# Designing an antibody Fv against an ABM domain-containing protein

The target is an ABM domain-containing protein: MSYVLRAEWTIGEGHTDTVLKALAELGPLSRREPGNKIYQPYQAPDRPDVIHIFEVYEDESAFQAHIDSDHYQRLVIGTVAPLLVDRQRAVFHTLDL

The starting Fv, numbered sequentially along each chain: VH: QVQLVESGGGSVQPGRSLRLSCEASGFTFSDYSMHWVRQPPGKGLEWVSSISPDGDVIAYADSVKGRFTISRDNARNSLYLQMNSLRLEDTAFYYCAKEGDKKIYGGITLDYWGQGTLVTVSS VL: QSVLTQPPSASGTPGQRVTISCSGSSSNVGETYVYWYQQLPGTAPKLLIYRNSERPSGVPDRFSGSRSGTSASLAISGLRSEDEADYYCAASDIDNLIPVVFGTGTKVTVL

Backbone model:
Amino acid sequence: MSYVLRAEWTIGEGHTDTVLKALAELGPLSRREPGNKIYQPYQAPDRPDVIHIFEVYEDESAFQAHIDSDHYQRLVIGTVAPLLVDRQRAVFHTLDL
Amino acid sequence: QVQLVESGGGSVQPGRSLRLSCEASGFTFSDYSMHWVRQPPGKGLEWVSSISPDGDVIAYADSVKGRFTISRDNARNSLYLQMNSLRLEDTAFYYCAKEGDKKIYGGITLDYWGQGTLVTVSS
Amino acid sequence: QSVLTQPPSASGTPGQRVTISCSGSSSNVGETYVYWYQQLPGTAPKLLIYRNSERPSGVPDRFSGSRSGTSASLAISGLRSEDEADYYCAASDIDNLIPVVFGTGTKVTVL
């Protein structure tokens, strides 16, 4: 069983490019975490101001290590969060089929 | 050496306005977000507002939304807080604070503070 | 809205260890770094601890911080009279999109 996150960021007007720049740094750093399996931002073509992130970790403690990381704190908490008008996040578990 | 000097405090009646200023020196002002934090006499700290380096990202505490306006003038190294429709509960010392470098502190920190200016709202 | 809860006071004699708790929620202390500010009487606050447990240059190593779950703690070992001050924890709140949420503050008295 793996620990799955789906995050959704709704970006304030005029800040999408800045958030994408932060994600360009955050993505590779997150994928290099020992417990990360997937870190994939995506968006609908007609809603560029809404970013979705599909994340898979080995377990909940691997996700905790992600949010405790310097890159999460600096880029998500310090840079992206001030640019958002809304943030949603939901937890799922993989089905071992 | 980083210095932040607030001014513009004073005594006013409820419903009136004041404009606070903060003059900054000792760092490249236009590179950093700036914050206002207040502290009622004998009480705790309350974050009030923030503004990004270029002035295009602004946040307010719910208690001041619609009444206070933060702004900055990077050519003058100055931060401002326009406080309209003042209430008794706005009585406080108002501090100007510099946000620290995220590469050093990891998140949103206030690494340097001014000495504060007192705003008293009383009838 | 978001508030971090601290005891209103703590006291000790010189040389003792004093601890100050900071209680938050999953969206603030549980997800963001915790910072501590020291406010000496009649002065502005100054940064004391960052990234949960790190000290800026000039802060003695008798100040230590930690975070676990939705709580954080500041410890002052070898208490000195110059440590008599107000202490505030702080964090961001990611769910409410608040850049800085302060704790309620703790007055430390040296007896």

All structures and binding effects here are computed predictions, not laboratory measurements.

## Mutant 1

The substitutions are VH G106Y + VH G107R + VL D95E. In CDR-H3, VH G106 makes a backbone-to-backbone hydrogen bond with target R74, and VH G107 grazes target Q73. VL D95, in CDR-L3, forms a salt bridge with target R87.

For this combination, predicted binding is lower, so the starting design remains the baseline. VH Y106 bonds to target D70 and VH R107 to target I77, but the original backbone bond and salt bridge disappear. Those losses probably outweigh the gains.

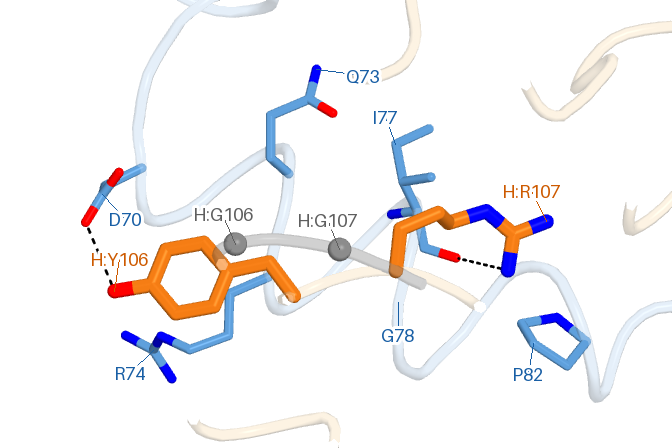
VH G106Y + VH G107R near target D70, R74 and I77, with old side chains gray, new ones orange and target residues blue. Throughout, dashed lines are the polar contacts of just the one model drawn; the discussion ignores those that don't recur across predictions.

## Mutant 2

Next comes VH K103Q + VL Y33Q + VL R51H. VH K103 brushes target R74, VL Y33 in CDR-L1 lies against target Q73, and VL R51 in CDR-L2 pairs with target D70.

The predicted effect on binding: probable impairment. The glutamines preserve the earlier contacts, but VL H51 hardly reaches target D70. Histidine is shorter than arginine and mostly neutral, making the lost salt bridge a plausible cause.

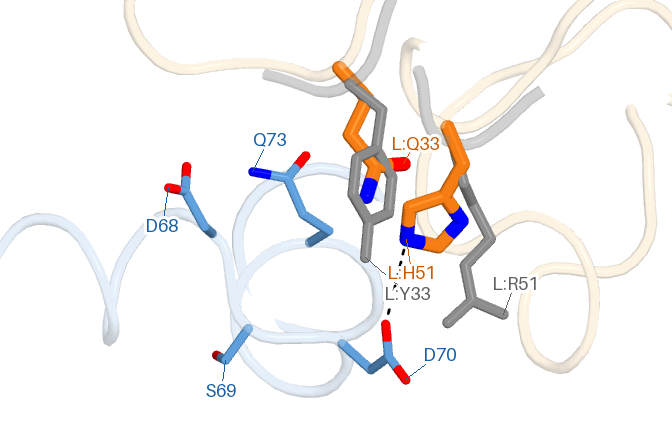
VL Y33Q + VL R51H near target D70 and Q73.

## Mutant 3

VL I94F changes a CDR-L3 isoleucine that rests against target I77 and R87.

With VL I94F applied, binding is expected to be enhanced, and this becomes the baseline. The ring keeps those contacts and adds target V76, A81 and L84. Fuller coverage of this hydrophobic patch likely explains the gain, even though VL E31 loses its salt bridge to target R87.

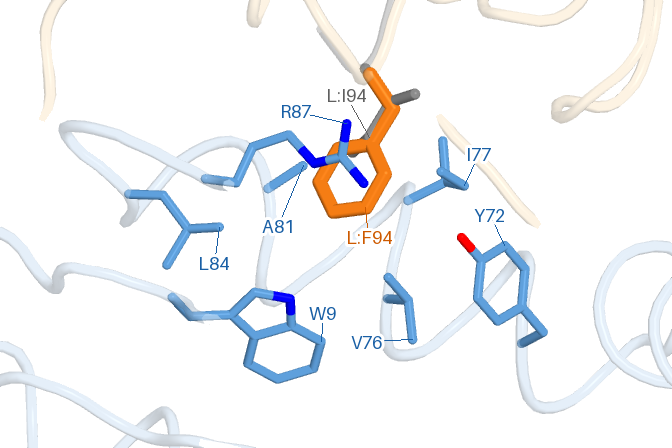
VL I94F among target V76, I77, A81, L84 and R87.

## Mutant 4

Consider VH D56N + VL Y33L + VL R51G + VL S92H. VH D56 skims target H15 and VL S92 skims target I77. In the current baseline, VL Y33 and VL R51 both bond to target D70.

Predicted binding verdict: greatly worsened. VL H92 settles against target I77 and A81, but neither leucine nor glycine has a polar side chain for target D70. Stripping this carboxylate of its partners may be the main cost.

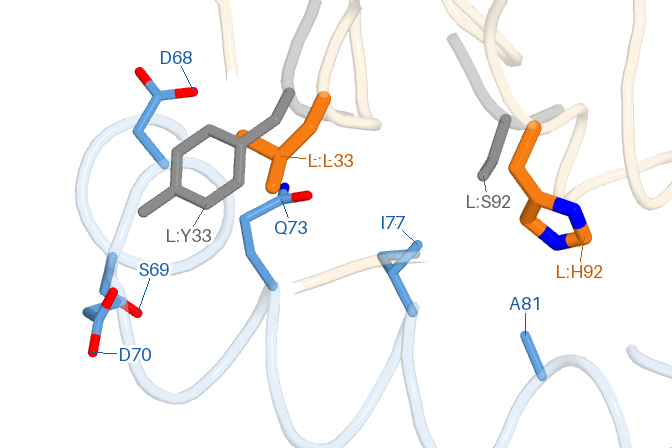
VL Y33L + VL S92H near target D70, Q73, I77 and A81.

## Mutant 5

This mutant carries VH I108N + VL T32I + VL S92G + VL F94L. All the original residues meet target I77: VH I108 and VL S92 lightly, VL T32 and VL F94 closely.

For this set, predicted binding is far lower. The Fv cannot be placed reliably on the target, so contacts offer no explanation. Losing the VL F94 ring is one candidate.

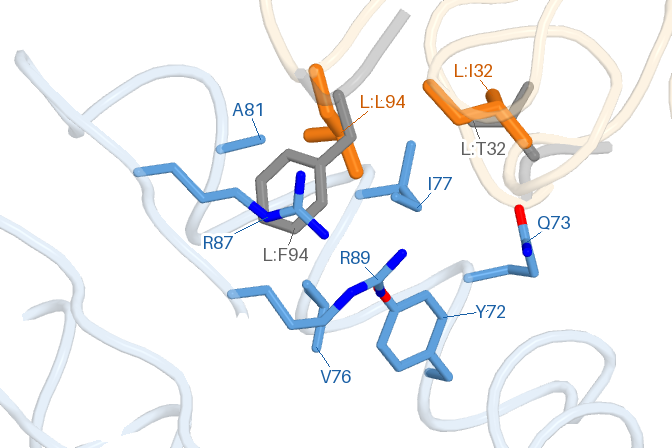
VL F94L + VL T32I with target V76, I77 and A81.

## Mutant 6

Now take VH K102L + VH I108Q + VL E31W + VL Y33W. VH K102 bonds to the backbone of target G78, and VH I108 grazes target I77. VL E31 engages target Y72, Q73 and R89, while VL Y33 engages target D70 and Q73.

The modelled effect: probable improvement, and all four substitutions enter the baseline. VL W31 spreads across target F63, I67, Y72, R87 and R89, and VL W33 reaches target D68, bonding to its backbone. VH Q108 bonds to the backbone of target I77, while VH L102 stays against target G78. Broader aromatic burial plausibly helps, though no substitution can be credited alone.

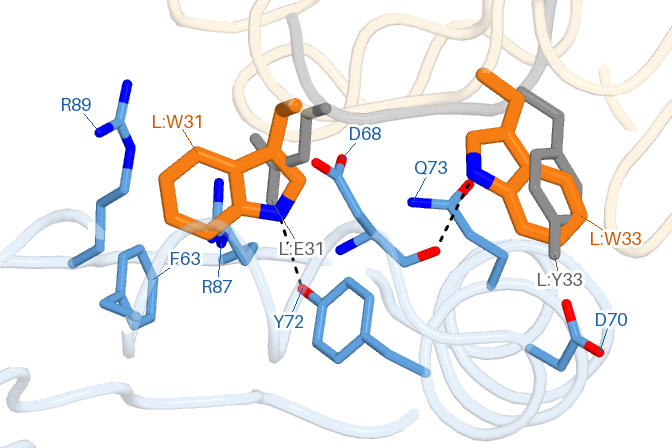
VL E31W + VL Y33W near target F63, D68, Y72 and Q73.

## Mutant 7

VL W31E + VL W33Y + VL L97R reverts the tryptophans lying around target Y72 and Q73, and replaces a leucine touching target L84, V85 and D86.

With these applied, binding is predicted to be reduced. VL E31 forms salt bridges with target R87 and R89, but packing against target F63, I67 and D68 disappears. VL R97 trades some packing for a bond to the backbone of target L84. The polar gains apparently cannot replace the lost coverage.

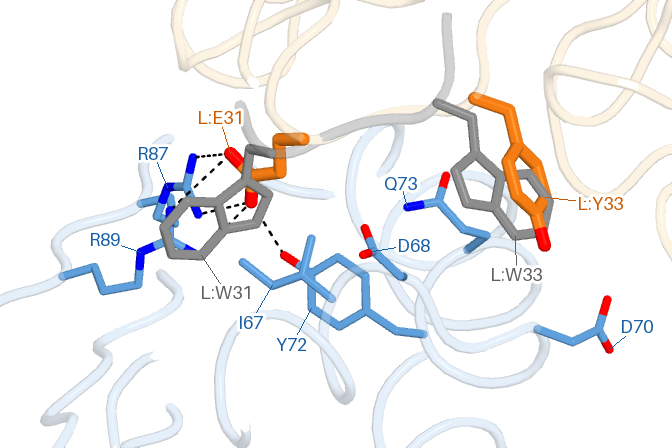
VL W31E + VL W33Y near target I67, D68, R87 and R89.

## Mutant 8

The substitutions are VH L102W + VH K103R + VH G106L + VL D95N. VH L102 touches target G78, VH K103 and VH G106 adjoin target R74, and VL D95 pairs with target R87 and R89.

Computed binding verdict: greatly worsened. No dependable arrangement of the complex emerges, leaving the cause open. Crowding in CDR-H3 and removal of the aspartate's charge are both possibilities.

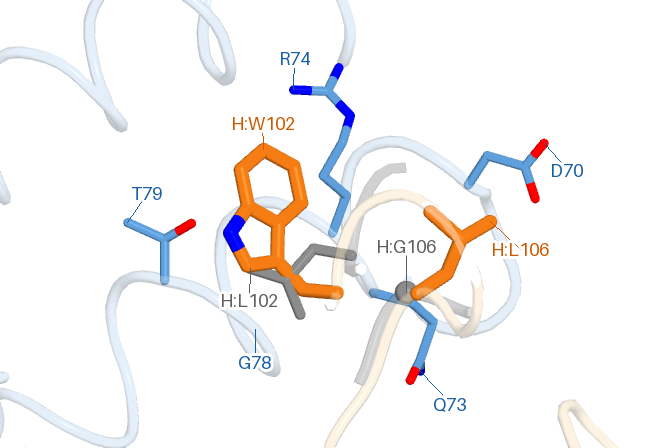
VH G106L + VH L102W with target R74 and G78.

## Mutant 9

VL V100A shortens a CDR-L3 residue that has no persistent contact with the target.

For VL V100A, predicted binding is lower. The alanine also stays clear of the target, yet contacts shift elsewhere: some appear, while hydrogen bonds from VH Q108 to target I77 and VL S26 to target R89 vanish. An indirect effect on loop positioning is possible in this background.

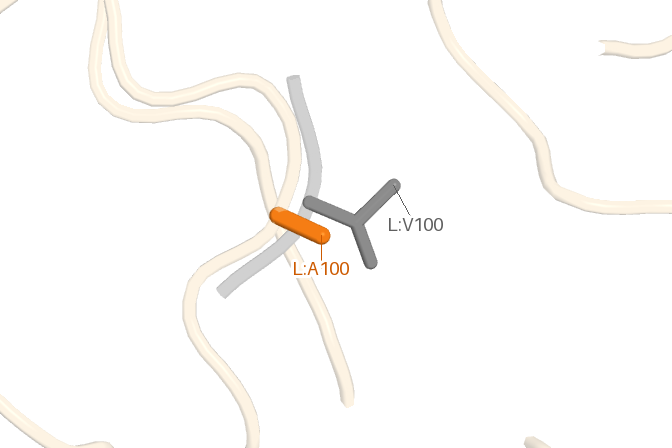
VL V100A, with no target residue close enough to draw.

## Mutant 10

VH T28D adds a negative charge in CDR-H1, where the threonine makes no stable target contact.

VH T28D against the target: probably a wash, by prediction, and the baseline stands. The aspartate finds no partner either, which likely explains the indifference.

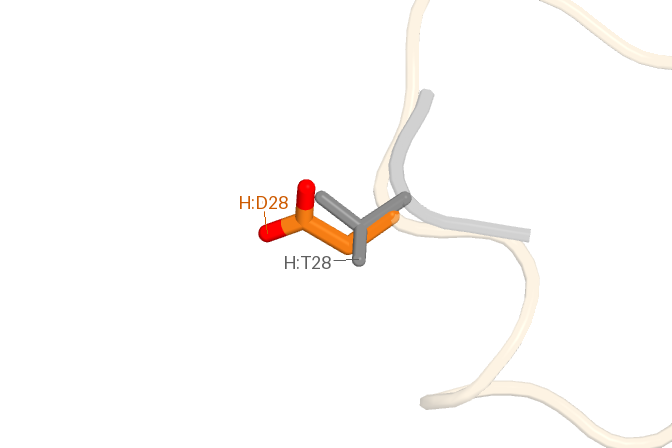
VH T28D, with no target residue within drawing range.

## Mutant 11

Next is VL W33H + VL F94Y + VL D95Y. VL W33 covers target D68, D70 and Q73, VL F94 occupies the hydrophobic patch, and VL D95 pairs with target R87 and R89.

With these applied, binding is expected to be sharply reduced. VL H33 retains only target Q73, and VL Y95 forfeits the salt bridges. VL Y94 bonds to target W9 but leaves target L84. Lost packing and charge pairing probably dominate.

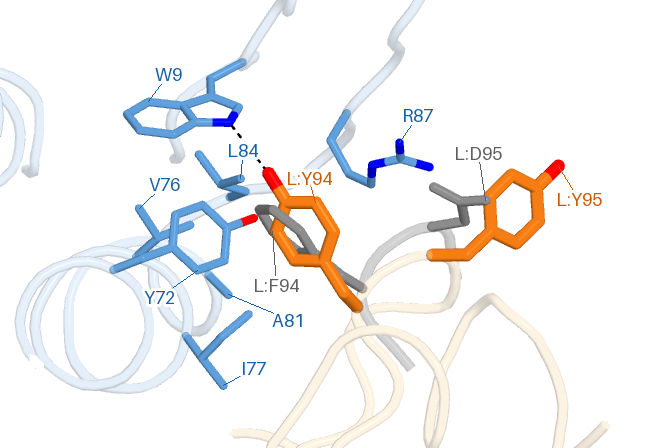
VL F94Y + VL D95Y near target W9, L84 and R87.

## Mutant 12

VH L102E + VL W31E + VL F94I alters the leucine beside target G78, the tryptophan reaching target F63 and the phenylalanine over target V76 and L84.

Modelled binding verdict: much worsened. VH E102 bonds to target T79 and VL E31 pairs with target R87 and R89, but the smaller VL side chains no longer reach target F63, V76 or L84. Removing both aromatics likely sacrifices too much buried surface.

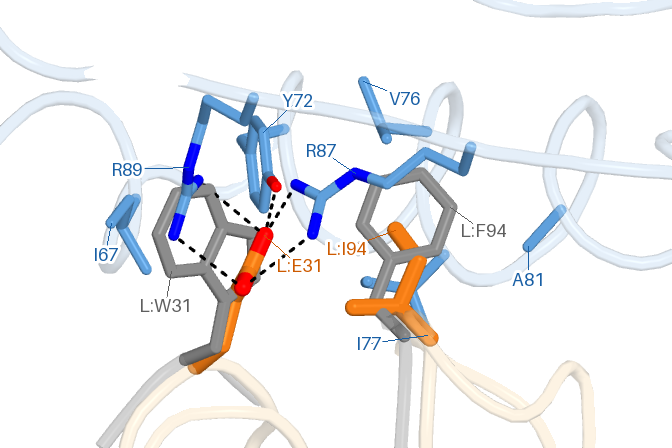
VL W31E + VL F94I near target Y72, V76, I77 and R87.

## Mutant 13

This mutant combines VH K103Y + VH T109V + VL V100A. VH K103 only brushes target R74, and the other two residues lack lasting target contacts.

For this combination, predicted binding is higher, and all three join the baseline. VH Y103 lies against target R74 and hydrogen-bonds to it, while VH V109 and VL A100 remain off the interface. An aromatic ring suits arginine's flat, charged group, so the tyrosine is a plausible contributor, though untested alone. Recall that VL V100A by itself is unfavorable: here its cost is either outweighed or altered by its companions.

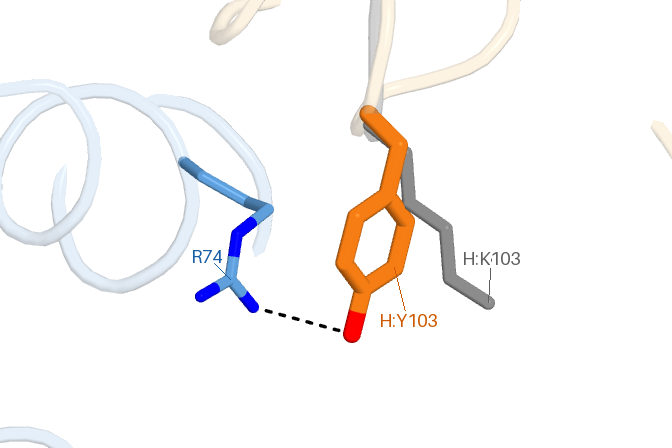
VH K103Y beside target R74.

## Mutant 14

Consider VH Y103R + VH Q108Y + VL W31E + VL L97R. VH Y103 and VH Q108 bond to target R74 and I77, respectively. VL W31 reaches target F63 and I67, and VL L97 lies along target L84 to D86.

The computed effect: probable impairment. Those VH hydrogen bonds go, as does the one from VH G106. The new VL residues again exchange packing for polar contacts, so the cost may be shared between the chains.

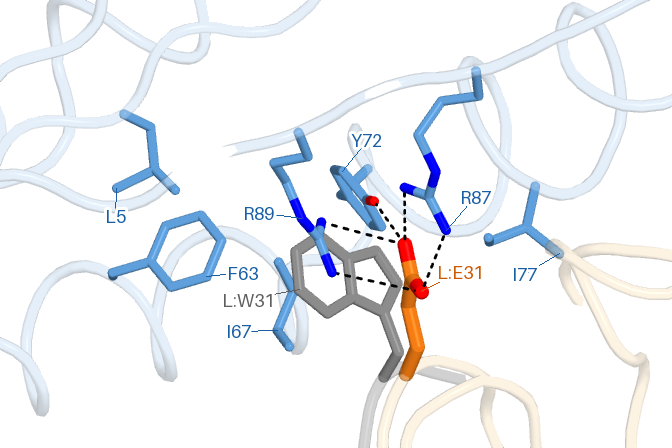
VL W31E near target F63, I67, Y72, R87 and R89.

## Mutant 15

VH L102K + VL W31E + VL W33Y restores three starting residues. VH L102 touches target G78, while the tryptophans cover a surface including target F63, D68, S69 and D70.

With these reversions applied, modelled binding is reduced. VH K102 regains its bond to the backbone of target G78, but VL E31 misses target F63 and VL Y33 holds only target Q73. As in mutant 7, the tryptophans' breadth seems to matter.

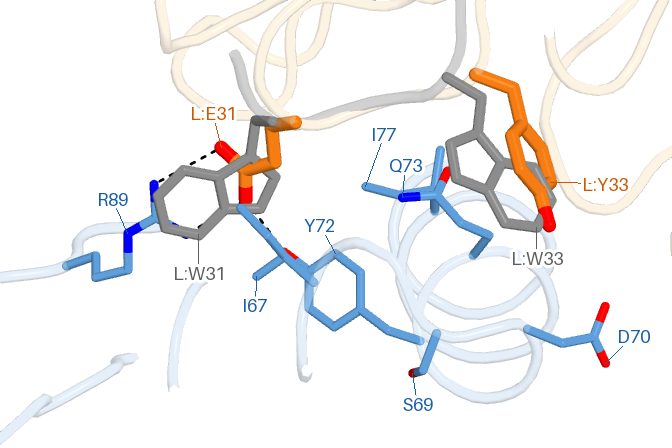
VL W31E + VL W33Y near target I67, S69, D70 and Q73.

## Mutant 16

The substitutions are VH Y103R + VH G106S + VL S27D + VL F94L. Both VH residues bond to target R74, VL S27 skims target R89, and VL F94 fills the hydrophobic patch.

Predicted binding verdict: greatly worsened. VH S106 adds a bond to target D70 and VL D27 a salt bridge to target R89. However, VH R103 leaves target R74, perhaps through charge repulsion, and VL L94 falls short of target V76 and L84. Again, polar gains seem unable to offset lost rings.

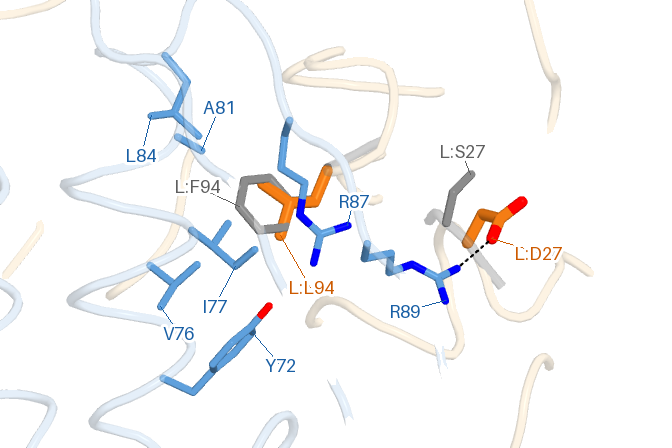
VL F94L + VL S27D near target V76, L84 and R89.

## The resulting design and what the target favors

The best design is mutant 13, predicted to bind far better than the start. It carries VH K102L + VH K103Y + VH I108Q + VH T109V + VL E31W + VL Y33W + VL I94F + VL V100A.

Its sequence: VH: QVQLVESGGGSVQPGRSLRLSCEASGFTFSDYSMHWVRQPPGKGLEWVSSISPDGDVIAYADSVKGRFTISRDNARNSLYLQMNSLRLEDTAFYYCAKEGDLYIYGGQVLDYWGQGTLVTVSS VL: QSVLTQPPSASGTPGQRVTISCSGSSSNVGWTWVYWYQQLPGTAPKLLIYRNSERPSGVPDRFSGSRSGTSASLAISGLRSEDEADYYCAASDFDNLIPAVFGTGTKVTVL

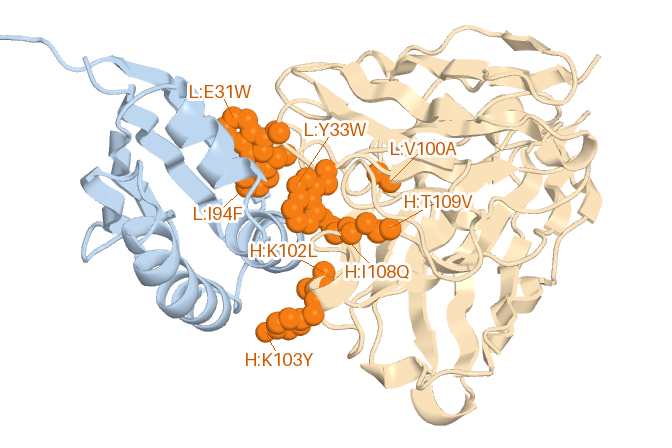
The whole final complex, with the target pale blue, the binder pale orange and side chains that differ from the start as orange spheres.

The predictions favor broad aromatic contact. The clearest case is VL F94, whose benefit is seen alone, on target V76, I77, A81 and L84. Combined substitutions support VL W31 across target F63, I67 and Y72, VL W33 along target D68 to D70 and Q73, and VH Y103 against target R74.

Around these rings, the favored designs keep positive VL R51 opposite target D70 and negative VL D95 opposite target R87 and R89. They also keep a small VH G106 beside target R74, a hydrogen-bonding VH Q108 at target I77, and a hydrophobic VL L97 along target L84 to D86. VL R67 pairs with target D68 but is never varied.

The predictions disfavor combinations that shrink the aromatics, break the salt bridges of VL R51 or VL D95, or enlarge VH G106. Although this surface carries several charges, mutants that give up aromatic packing for new salt bridges are consistently predicted to bind less well.